# Shaping a nanobody interface against the transposase RayT

The target is the REP element-mobilizing transposase RayT from Algoriphagus, or possibly one domain of it: MPQSLAKVYLHIVFSTKNRISIIQDEVRPLAQAYFVQVGANLGSFTEEIFMMPDHIHWLCTLPRTITIADLVKNVKISSSIKYKELIHRDFEWQKGYGAFSVSQSKLETVKSISKTSWRIIKN

The starting binder is a nanobody of 123 residues: QVQLVESGGGLAQAGGSLRLSCAASGRTLYRYITAWFRQPPGKEREFVAAGVGGYSKAYYADSVKGRFTISRDNAKNTVYLQMNSLKPEDTAVYYCAALDGSTSGSFPVTLYWGQGTQVTVSS

Modelled complex:
């Protein structure tokens, strides 16, 4: 019986509303764990996540059953609500996002980039 | 609802090791973020470690990174914290927590806490 194989890696980027630096180092590990769990519950496997004070880089798989727009919408909704509790009561994500395909052969290169280098690359 | 019971605390010497357990009942932890917090004497509760269900990925406070390891046994519905290279500043009441990652956070009870277990590290 033939098998279908689809592996789509995405680099998703979006920022806090007005790029406010509101994600503090003390809470960042828990916030990252929450985000990864929400993604997993939607069928998206996280390869790496880097939360900076004012934005996020999310390297993940696209589930075969939902669109990029639905994936991003659902993680933003869930995390925005929870981060008002975990980070700051005024927490909001900026509308919009970047989503870029990543080849499997470049995956390890993208993973090795430091959190500072993510800022430089995004620009 | 989820009930969490910590065990395995006690007295250790600096440089020693302890393993904390957090047994969950009421619900399986598959979709929950599981985490450890600690409250040092006279200080506010602080984040220690968080684990994501179904993954090996874990996130740590900088102060414990490389020394502490969070893990999970889904069959036993139990979360562990392996604490190595203990220091006197690790002295605290350690709390297990579970955070529901499958909801948008619309209910007021989204974070479950254990009762805590005392860890004391002498010099």
């Amino acid at each position: 019986m033939p098998q279908s194989l689809a592996k789509v890696y995405l680099h998703i980027v979006f920022s806090t509303k007005n790029r406010i630096s509101i994600i503090q180092d003390e809470v960042r590990p828990l916030a990252q764990a929450y985000f990864v769990q929400v993604g997993a519950n939607l069928g998206s496997f996280t390869e790496e996540i880097f939360m900076m004070p004012d934005h996020i880089h999310w390297l993940c798989t696209l589930p075969r059953t939902i669109t990029i727009a639905d994936l991003v919408k659902n993680v933003k909704i869930s995390s925005s609500i929870k981060y008002k509790e975990l980070i700051h009561r005024d927490f909001e994500w900026q509308k919009g996002y970047g989503a870029f395909s990543v080849s499997q052969s470049k995956l390890e290169t993208v993973k090795s980039i430091s959190k500072t280098s993510w800022r430089i690359i995004k620009n | 609802q989820v009930q969490l019971v910590e065990s395995g605390g006690g007295l250790a010497q600096a440089g020693g090791s302890l393993r904390l357990s957090c047994a969950a009942s009421g619900r399986t932890l598959y979709r929950y973020i599981t985490a450890w917090f600690r409250q040092p004497p006279g200080k506010e509760r602080e984040f220690v470690a968080a684990g994501v269900g179904g993954y090996s990925k874990a996130y740590y406070a900088d102060s414990v990174k490389g020394r502490f390891t969070i893990s999970r046994d889904n069959a036993k519905n139990t979360v562990y914290l392996q604490m190595n290279s203990l220091k006197p500043e690790d002295t605290a009441v350690y709390y297990c927590a579970a955070l529901d990652g499958s909801t948008s956070g619309s209910f007021p009870v989204t974070l479950y806490w254990g009762q805590g277990t005392q860890v004391t590290v002498s010099s």

The site centres on a target helix running from about P29 to L42, which offers nonpolar surface at L30, A33, Y34 and V36 and amide side chains at Q37 and N41. On one side lie the target's loop residues F45 and T46 and its strand from E47 to I49. On the other, a second helix presents I81, K82 and E85. The binder's CDR1 and framework meet the central helix, CDR2 reaches across to the loop and strand, and CDR3 extends toward the second helix.

All structures and binding outcomes here are computed predictions, and none comes from an experiment. Numbering is sequential along each chain and follows no antibody scheme. Each mutant is built from, and compared with, the incumbent, meaning the best design so far.

## The central helix and its flanks

The first mutant is I33T+S102G. Binder I33, in CDR1, rests against target A33, Y34 and Q37, while S102, in CDR3, only grazes target N41. With these changes, the binder is predicted to bind far more readily, and the mutant becomes the incumbent.

T33 keeps target A33 and Y34 but loses Q37, and G102 makes only glancing contacts. Elsewhere, binder Y55 gains target T46, L99 gains target L86, and the D100 backbone forms a hydrogen bond to target Y34, although some CDR2 contacts lapse. Glycine may let CDR3 settle more comfortably, but neither substitution is tested alone.

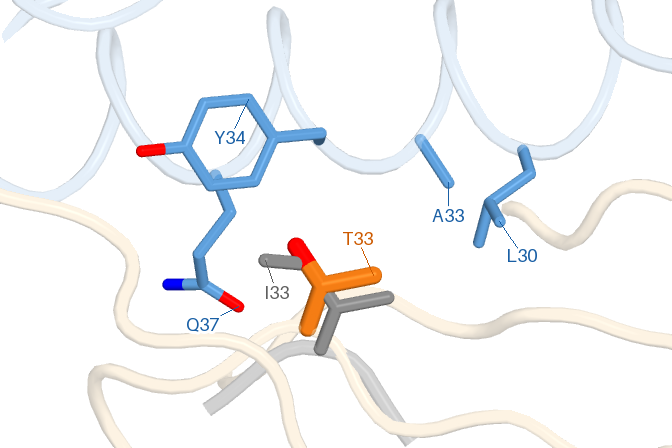
Binder I33T beside target L30, A33, Y34 and Q37, with the old side chain in gray, the new one in orange and target residues in blue. Dashes in these pictures mark polar contacts in a single prediction; the discussion ignores those that don't recur across predictions.

Next comes D100W+L111I, both in CDR3. Binder D100 makes that backbone bond to target Y34, and L111 brushes target K82. If this pair is applied, predicted binding falls sharply.

I111 reaches target L30, Y34 and K82, but W100 finds no lasting partner. The pose shifts, and binder R31 loses its hold on target N41. Replacing a small acid with a bulky ring may reshape the loop, and local gains can be outweighed when the whole binder moves.

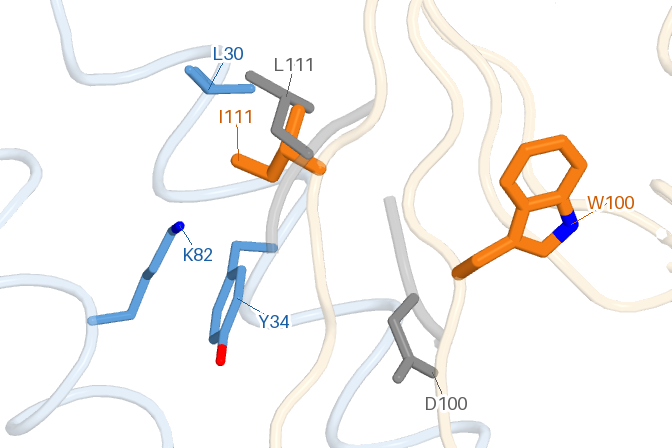
Binder L111I and D100W near target L30, Y34 and K82, with the old binder laid onto the new pose.

Y59I+G102N alters a CDR2 ring that lies against target P29, Q32, A33 and I49, along with the glycine that skims target Y34, N41 and S78. These substitutions greatly reduce predicted affinity.

I59 retains only target P29 and A33, and binder F47, V52 and Y55 also lose contacts. A short, branched side chain probably cannot cover the patch as a ring does, though losing the flexible glycine could also contribute.

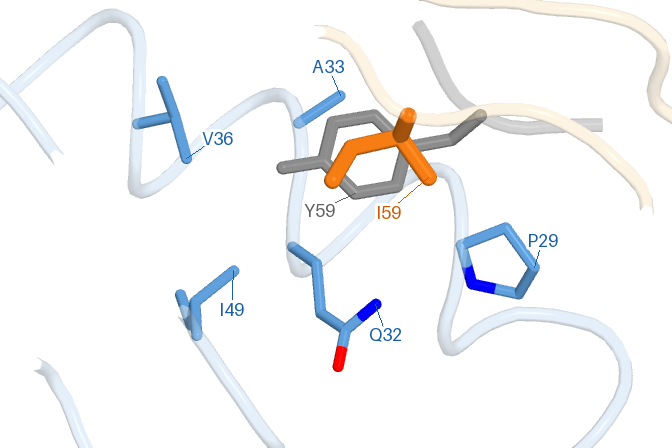
Binder Y59I with target P29, Q32, A33, V36 and I49.

In Y32L+L99A, binder Y32 starts with only a light touch on target Q37, whereas L99 bridges the helices through target Y34, K82 and L86. For this pair, modelled binding gets much worse.

L32 remains peripheral, A99 has no consistent contact, and the pose moves. The likely cost is the loss of leucine's reach, since alanine's methyl group is too short to span the same space.

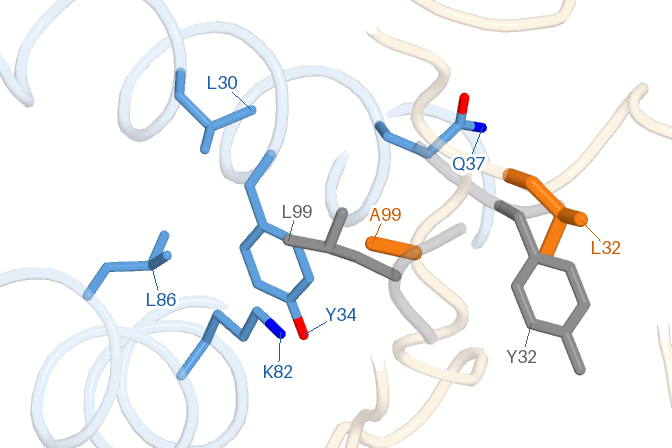
Binder L99A and Y32L with target L30, Y34, Q37, K82 and L86.

D100I+G101S changes neighbouring binder residues whose backbones hydrogen-bond to target Y34 and N41, respectively. So altered, the binder is expected to bind far less readily.

No reliable pose emerges, so there are no new contacts to interpret. Even a residue that binds through its backbone can be sensitive to substitution: glycine permits unusual turns, and branched isoleucine restricts them. Either change might distort this loop.

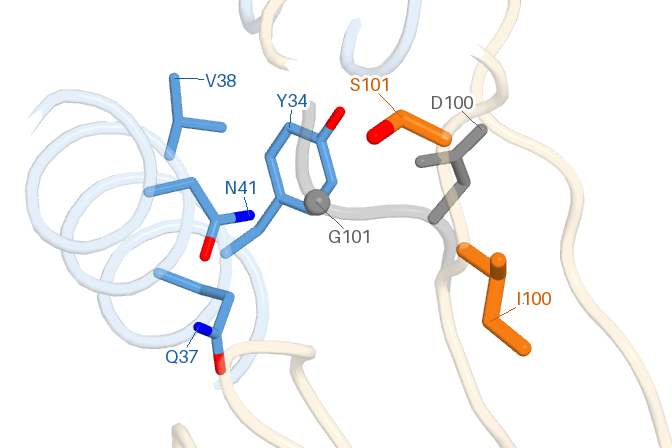
Binder G101S and D100I, laid onto the earlier design's pose, near target Y34, Q37, V38 and N41.

## CDR2 at the loop and strand

Y55F+K57R makes two chemically conservative changes. Binder Y55 contacts target V36, F45 and T46 and hydrogen-bonds to the T46 backbone, while K57 forms a salt bridge with target E48. If both are made, computed binding drops steeply.

The mutant cannot be placed on the target with confidence. Phenylalanine lacks the hydroxyl needed for the hydrogen bond, which is a plausible cause, although the larger head of arginine may also fit poorly.

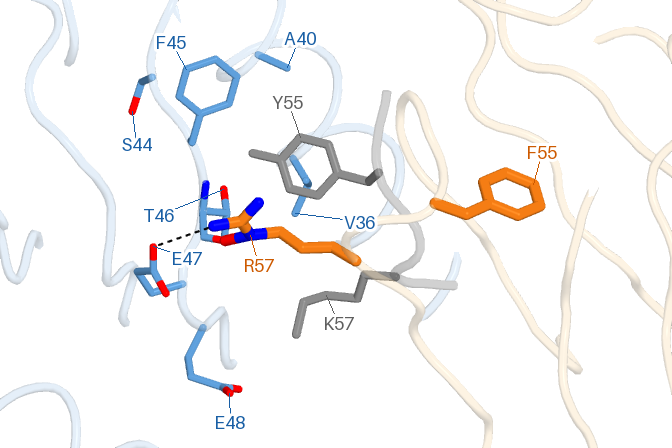
Binder Y55F and K57R near target V36, F45, T46, E47 and E48.

T33V+Y55N revisits that tyrosine, together with the binder threonine beside target A33 and Y34. The substitutions enhance predicted affinity, and both pass into the new incumbent.

V33 adds contact with target Q37. N55 keeps target V36, F45 and the hydrogen bond to T46, and binder K57 regains a bond to the backbone of target E47. Valine may suit the helix face better than polar threonine, while position 55 appears to need a hydrogen-bonding group more than a ring. The bond from binder D100 to target Y34 disappears, so it seems dispensable.

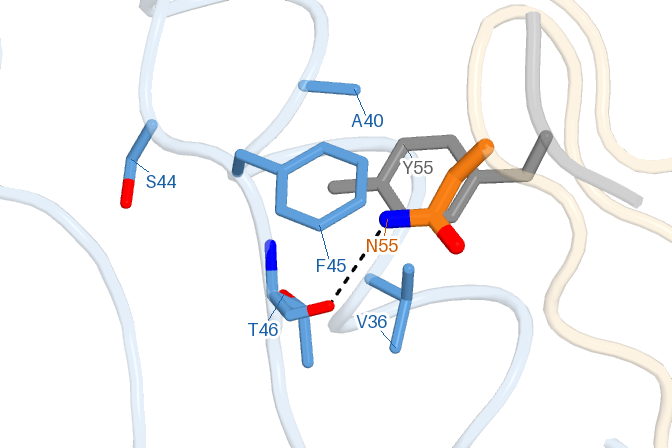
Binder Y55N with target V36, A40, S44, F45 and T46.

N55Y+L111K restores tyrosine at the position bonded to target T46 and replaces binder L111, which now has no persistent contact. Here, predicted binding stays about where it was, and the incumbent is retained.

Y55 preserves the hydrogen bond, and K111 forms a salt bridge with target E85, but binder K57 loses target E47. The gains and losses may cancel. An exposed salt bridge also often adds little, because water already serves both charges well.

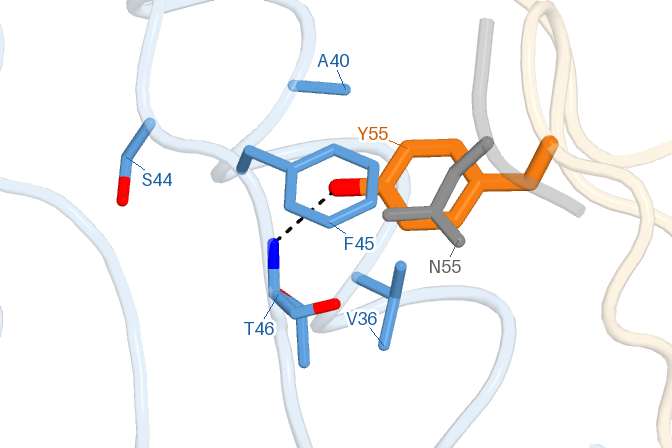
Binder N55Y with target V36, A40, S44, F45 and T46.

N55I+D100T replaces the binder asparagine that meets target V36, F45 and T46, and the aspartate that now just brushes target Y34. Carrying this pair, the binder is predicted to bind much less readily.

I55 touches target A40 and F45 but cannot make the side-chain hydrogen bond, and binder K57 loses its salt bridge. This supports a need for polarity at 55. However, every mutant replacing D100 has also fared badly, so the blame cannot be divided.

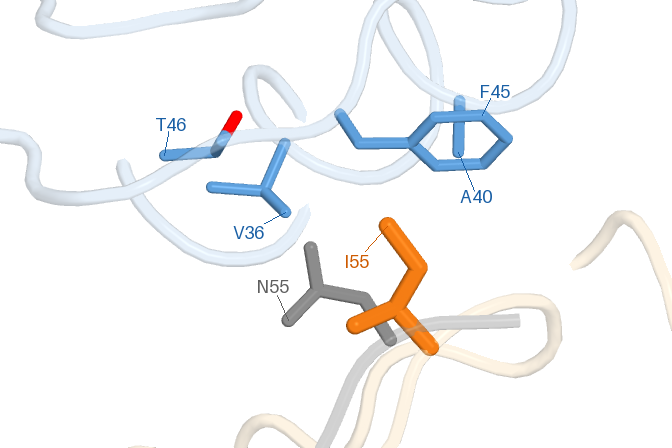
Binder N55I with target V36, A40, F45 and T46.

Y59F+L111M changes the binder ring covering target P29, Q32, A33, V36 and I49, plus the unengaged L111. If these are introduced, expected binding goes up, and this mutant takes over as incumbent.

F59 covers the same residues, M111 lightly meets target L30, and binder K57 adds close contact with target E48. This largely nonpolar patch appears to suit a ring without needing its hydroxyl. The small contact changes do not reveal which substitution brings the gain.

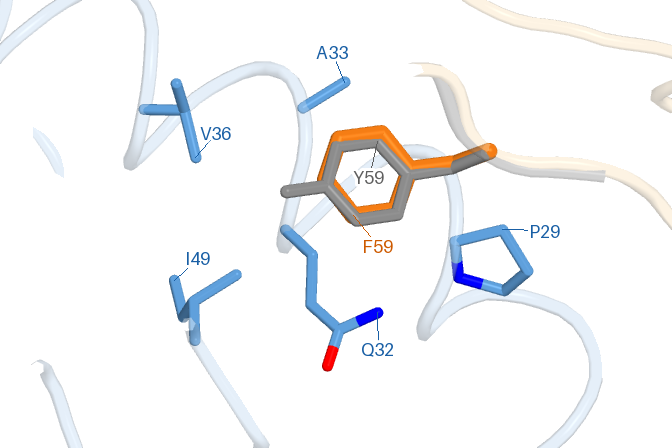
Binder Y59F with target P29, Q32, A33, V36 and I49.

## Across the site, from the second helix to Q37 and N41

In S104T+F107L, both in CDR3, binder S104 initially grazes target L42 and N74, and F107 leans on target I81. The substitutions are roughly neutral for predicted affinity and are not kept.

T104 still skims target N74, while L107 makes no stable contact. The ring's contact with I81 therefore seems to contribute little.

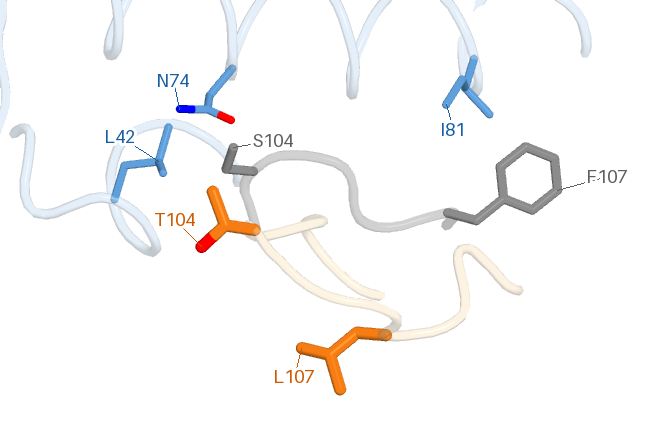
Binder S104T and F107L with target L42, N74 and I81.

R31N+K57I removes two positive charges. Binder R31 lies against target N41 and bonds to it through its own backbone. K57 runs along target T46, E47 and E48, with a hydrogen bond and a salt bridge. As for modelled binding, it hardly changes, and the incumbent stands.

N31 keeps both interactions with target N41, whereas I57 exchanges the lysine's contacts for target V36. Either those polar contacts are worth little or the new nonpolar one compensates.

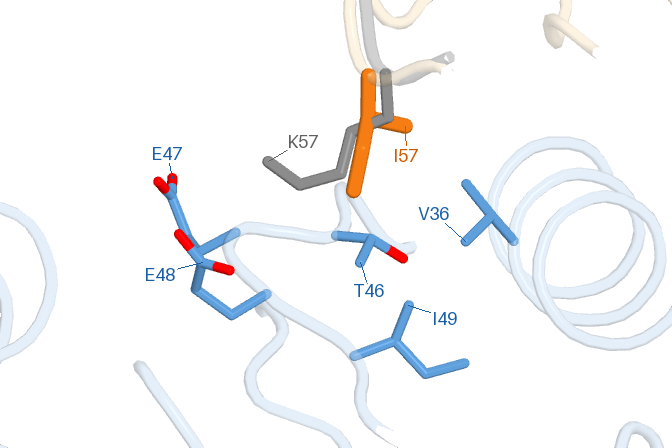
Binder K57I with target V36, T46, E47, E48 and I49.

Y32R+V52S pairs binder Y32, at the fringe of target Q37, with V52, which sits against target A33, V36 and Q37. With this pair, the binder is expected to bind less readily.

R32 stays peripheral. S52 hydrogen-bonds to target Q37 but gives up A33 and V36, and binder L99 trades target K82 for L30. The new bond probably fails to repay the lost nonpolar contact.

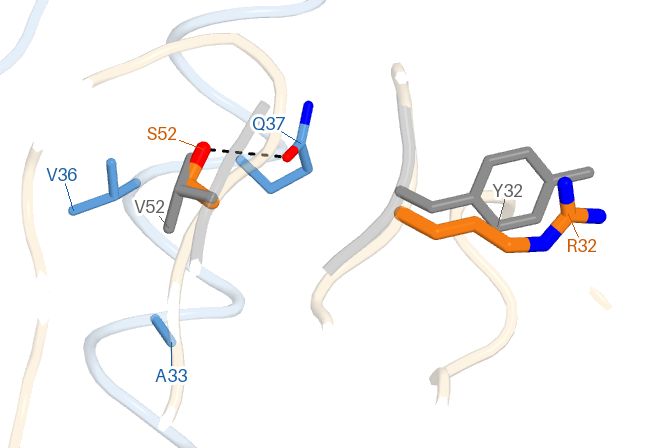
Binder V52S and Y32R with target A33, V36 and Q37.

R31Y+L99R changes the binder arginine beside target N41 and the leucine against target Y34 and K82. If both are applied, predicted binding falls a long way.

The modelled pose is too uncertain to read. Arginine at 99 would put a positive charge near target K82, where a nonpolar side chain had sat. That makes it the likelier cause, though Y31 is not cleared.

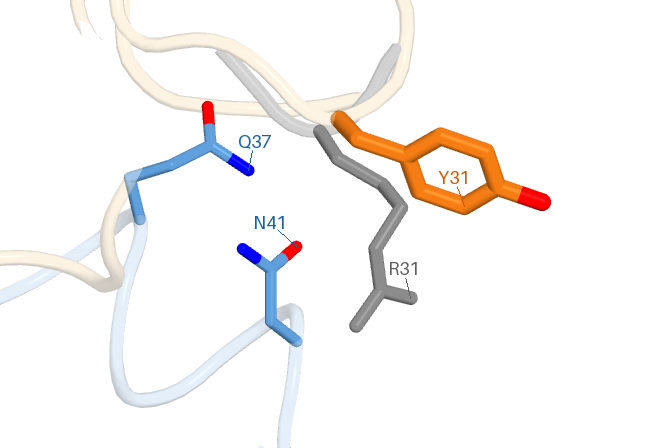
Binder R31Y, laid onto the earlier design's pose, near target Q37 and N41.

V52R+G54D replaces the binder valine on target A33, V36 and Q37 and a glycine that just reaches target F45. These substitutions greatly reduce computed affinity.

Again, no trustworthy pose results. Arginine may be too long and polar for the valine's place against the helix, and aspartate may strain the CDR2 turn.

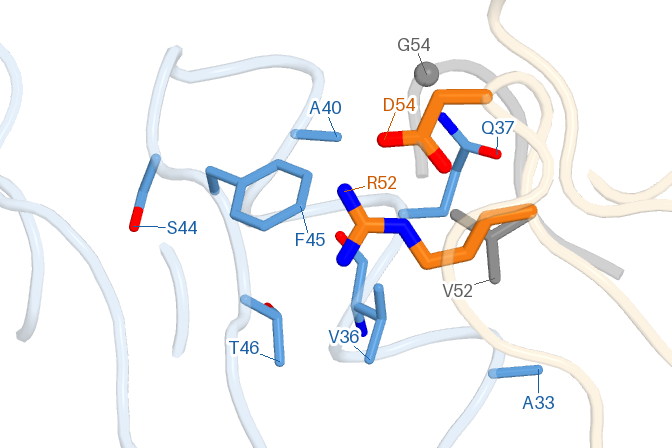
Binder V52R and G54D, laid onto the earlier design's pose, near target A33, V36, Q37 and F45.

R31I+P108T alters the binder's contact with target N41 and a CDR3 proline nestled against target Y34, I81 and K82. In this case, predicted binding stays about level, and the incumbent remains.

I31 holds target N41 as arginine and asparagine do, consistent with a bond made by the backbone. T108 keeps only a faint contact with target K82, suggesting that the proline's contacts are not essential.

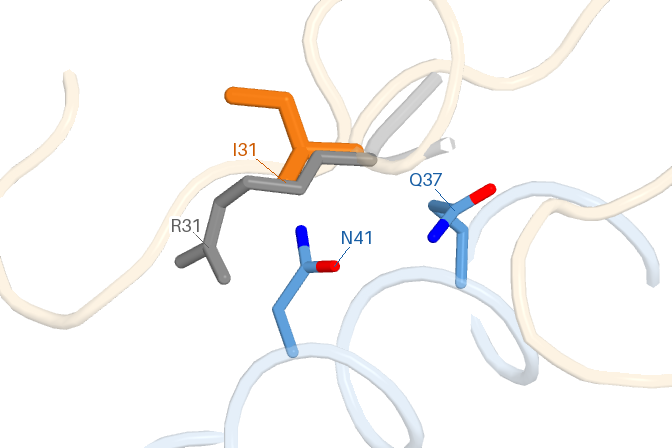
Binder R31I with target Q37 and N41.

## The whole interface

The best design is the incumbent established by Y59F+L111M. It carries I33V+Y55N+Y59F+S102G+L111M and is predicted to bind far better than the starting nanobody.

Its sequence is: QVQLVESGGGLAQAGGSLRLSCAASGRTLYRYVTAWFRQPPGKEREFVAAGVGGNSKAFYADSVKGRFTISRDNAKNTVYLQMNSLKPEDTAVYYCAALDGGTSGSFPVTMYWGQGTQVTVSS

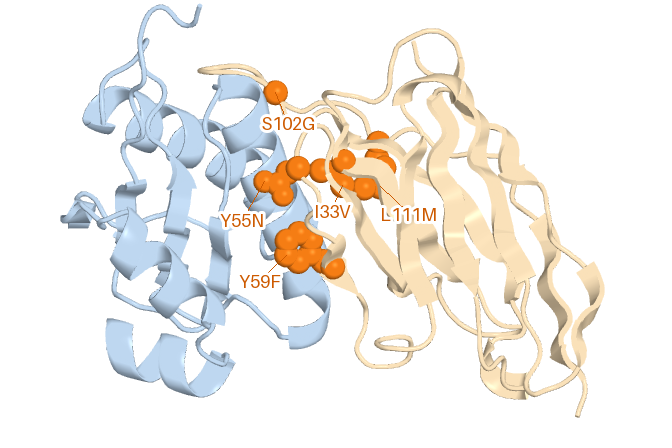
The final complex, with the target in pale blue, the binder in pale orange and side chains that differ from the start as orange spheres.

Because the substitutions come in pairs, preferences at single positions are inferences. The predictions favor nonpolar coverage of the target's central helix: compact valines at binder 33 and 52, an aromatic ring at 59, and leucine at 99 against target Y34 and K82. At binder 55 they favor a side chain, such as asparagine or tyrosine, that can hydrogen-bond to the backbone of target T46. Binder backbone groups at 30, 31 and 53 satisfy target Q37 and N41, and keeping D100, G101 and G102 appears helpful, perhaps for the shape of CDR3.

Binder positions 31, 57, 104, 107, 108 and 111 each tolerate some change, and gaining or losing a salt bridge need not move predicted binding. The predictions argue against polar or charged residues at 52, a shortened or charged residue at 99, loss of the ring at 59, and a purely nonpolar side chain at 55.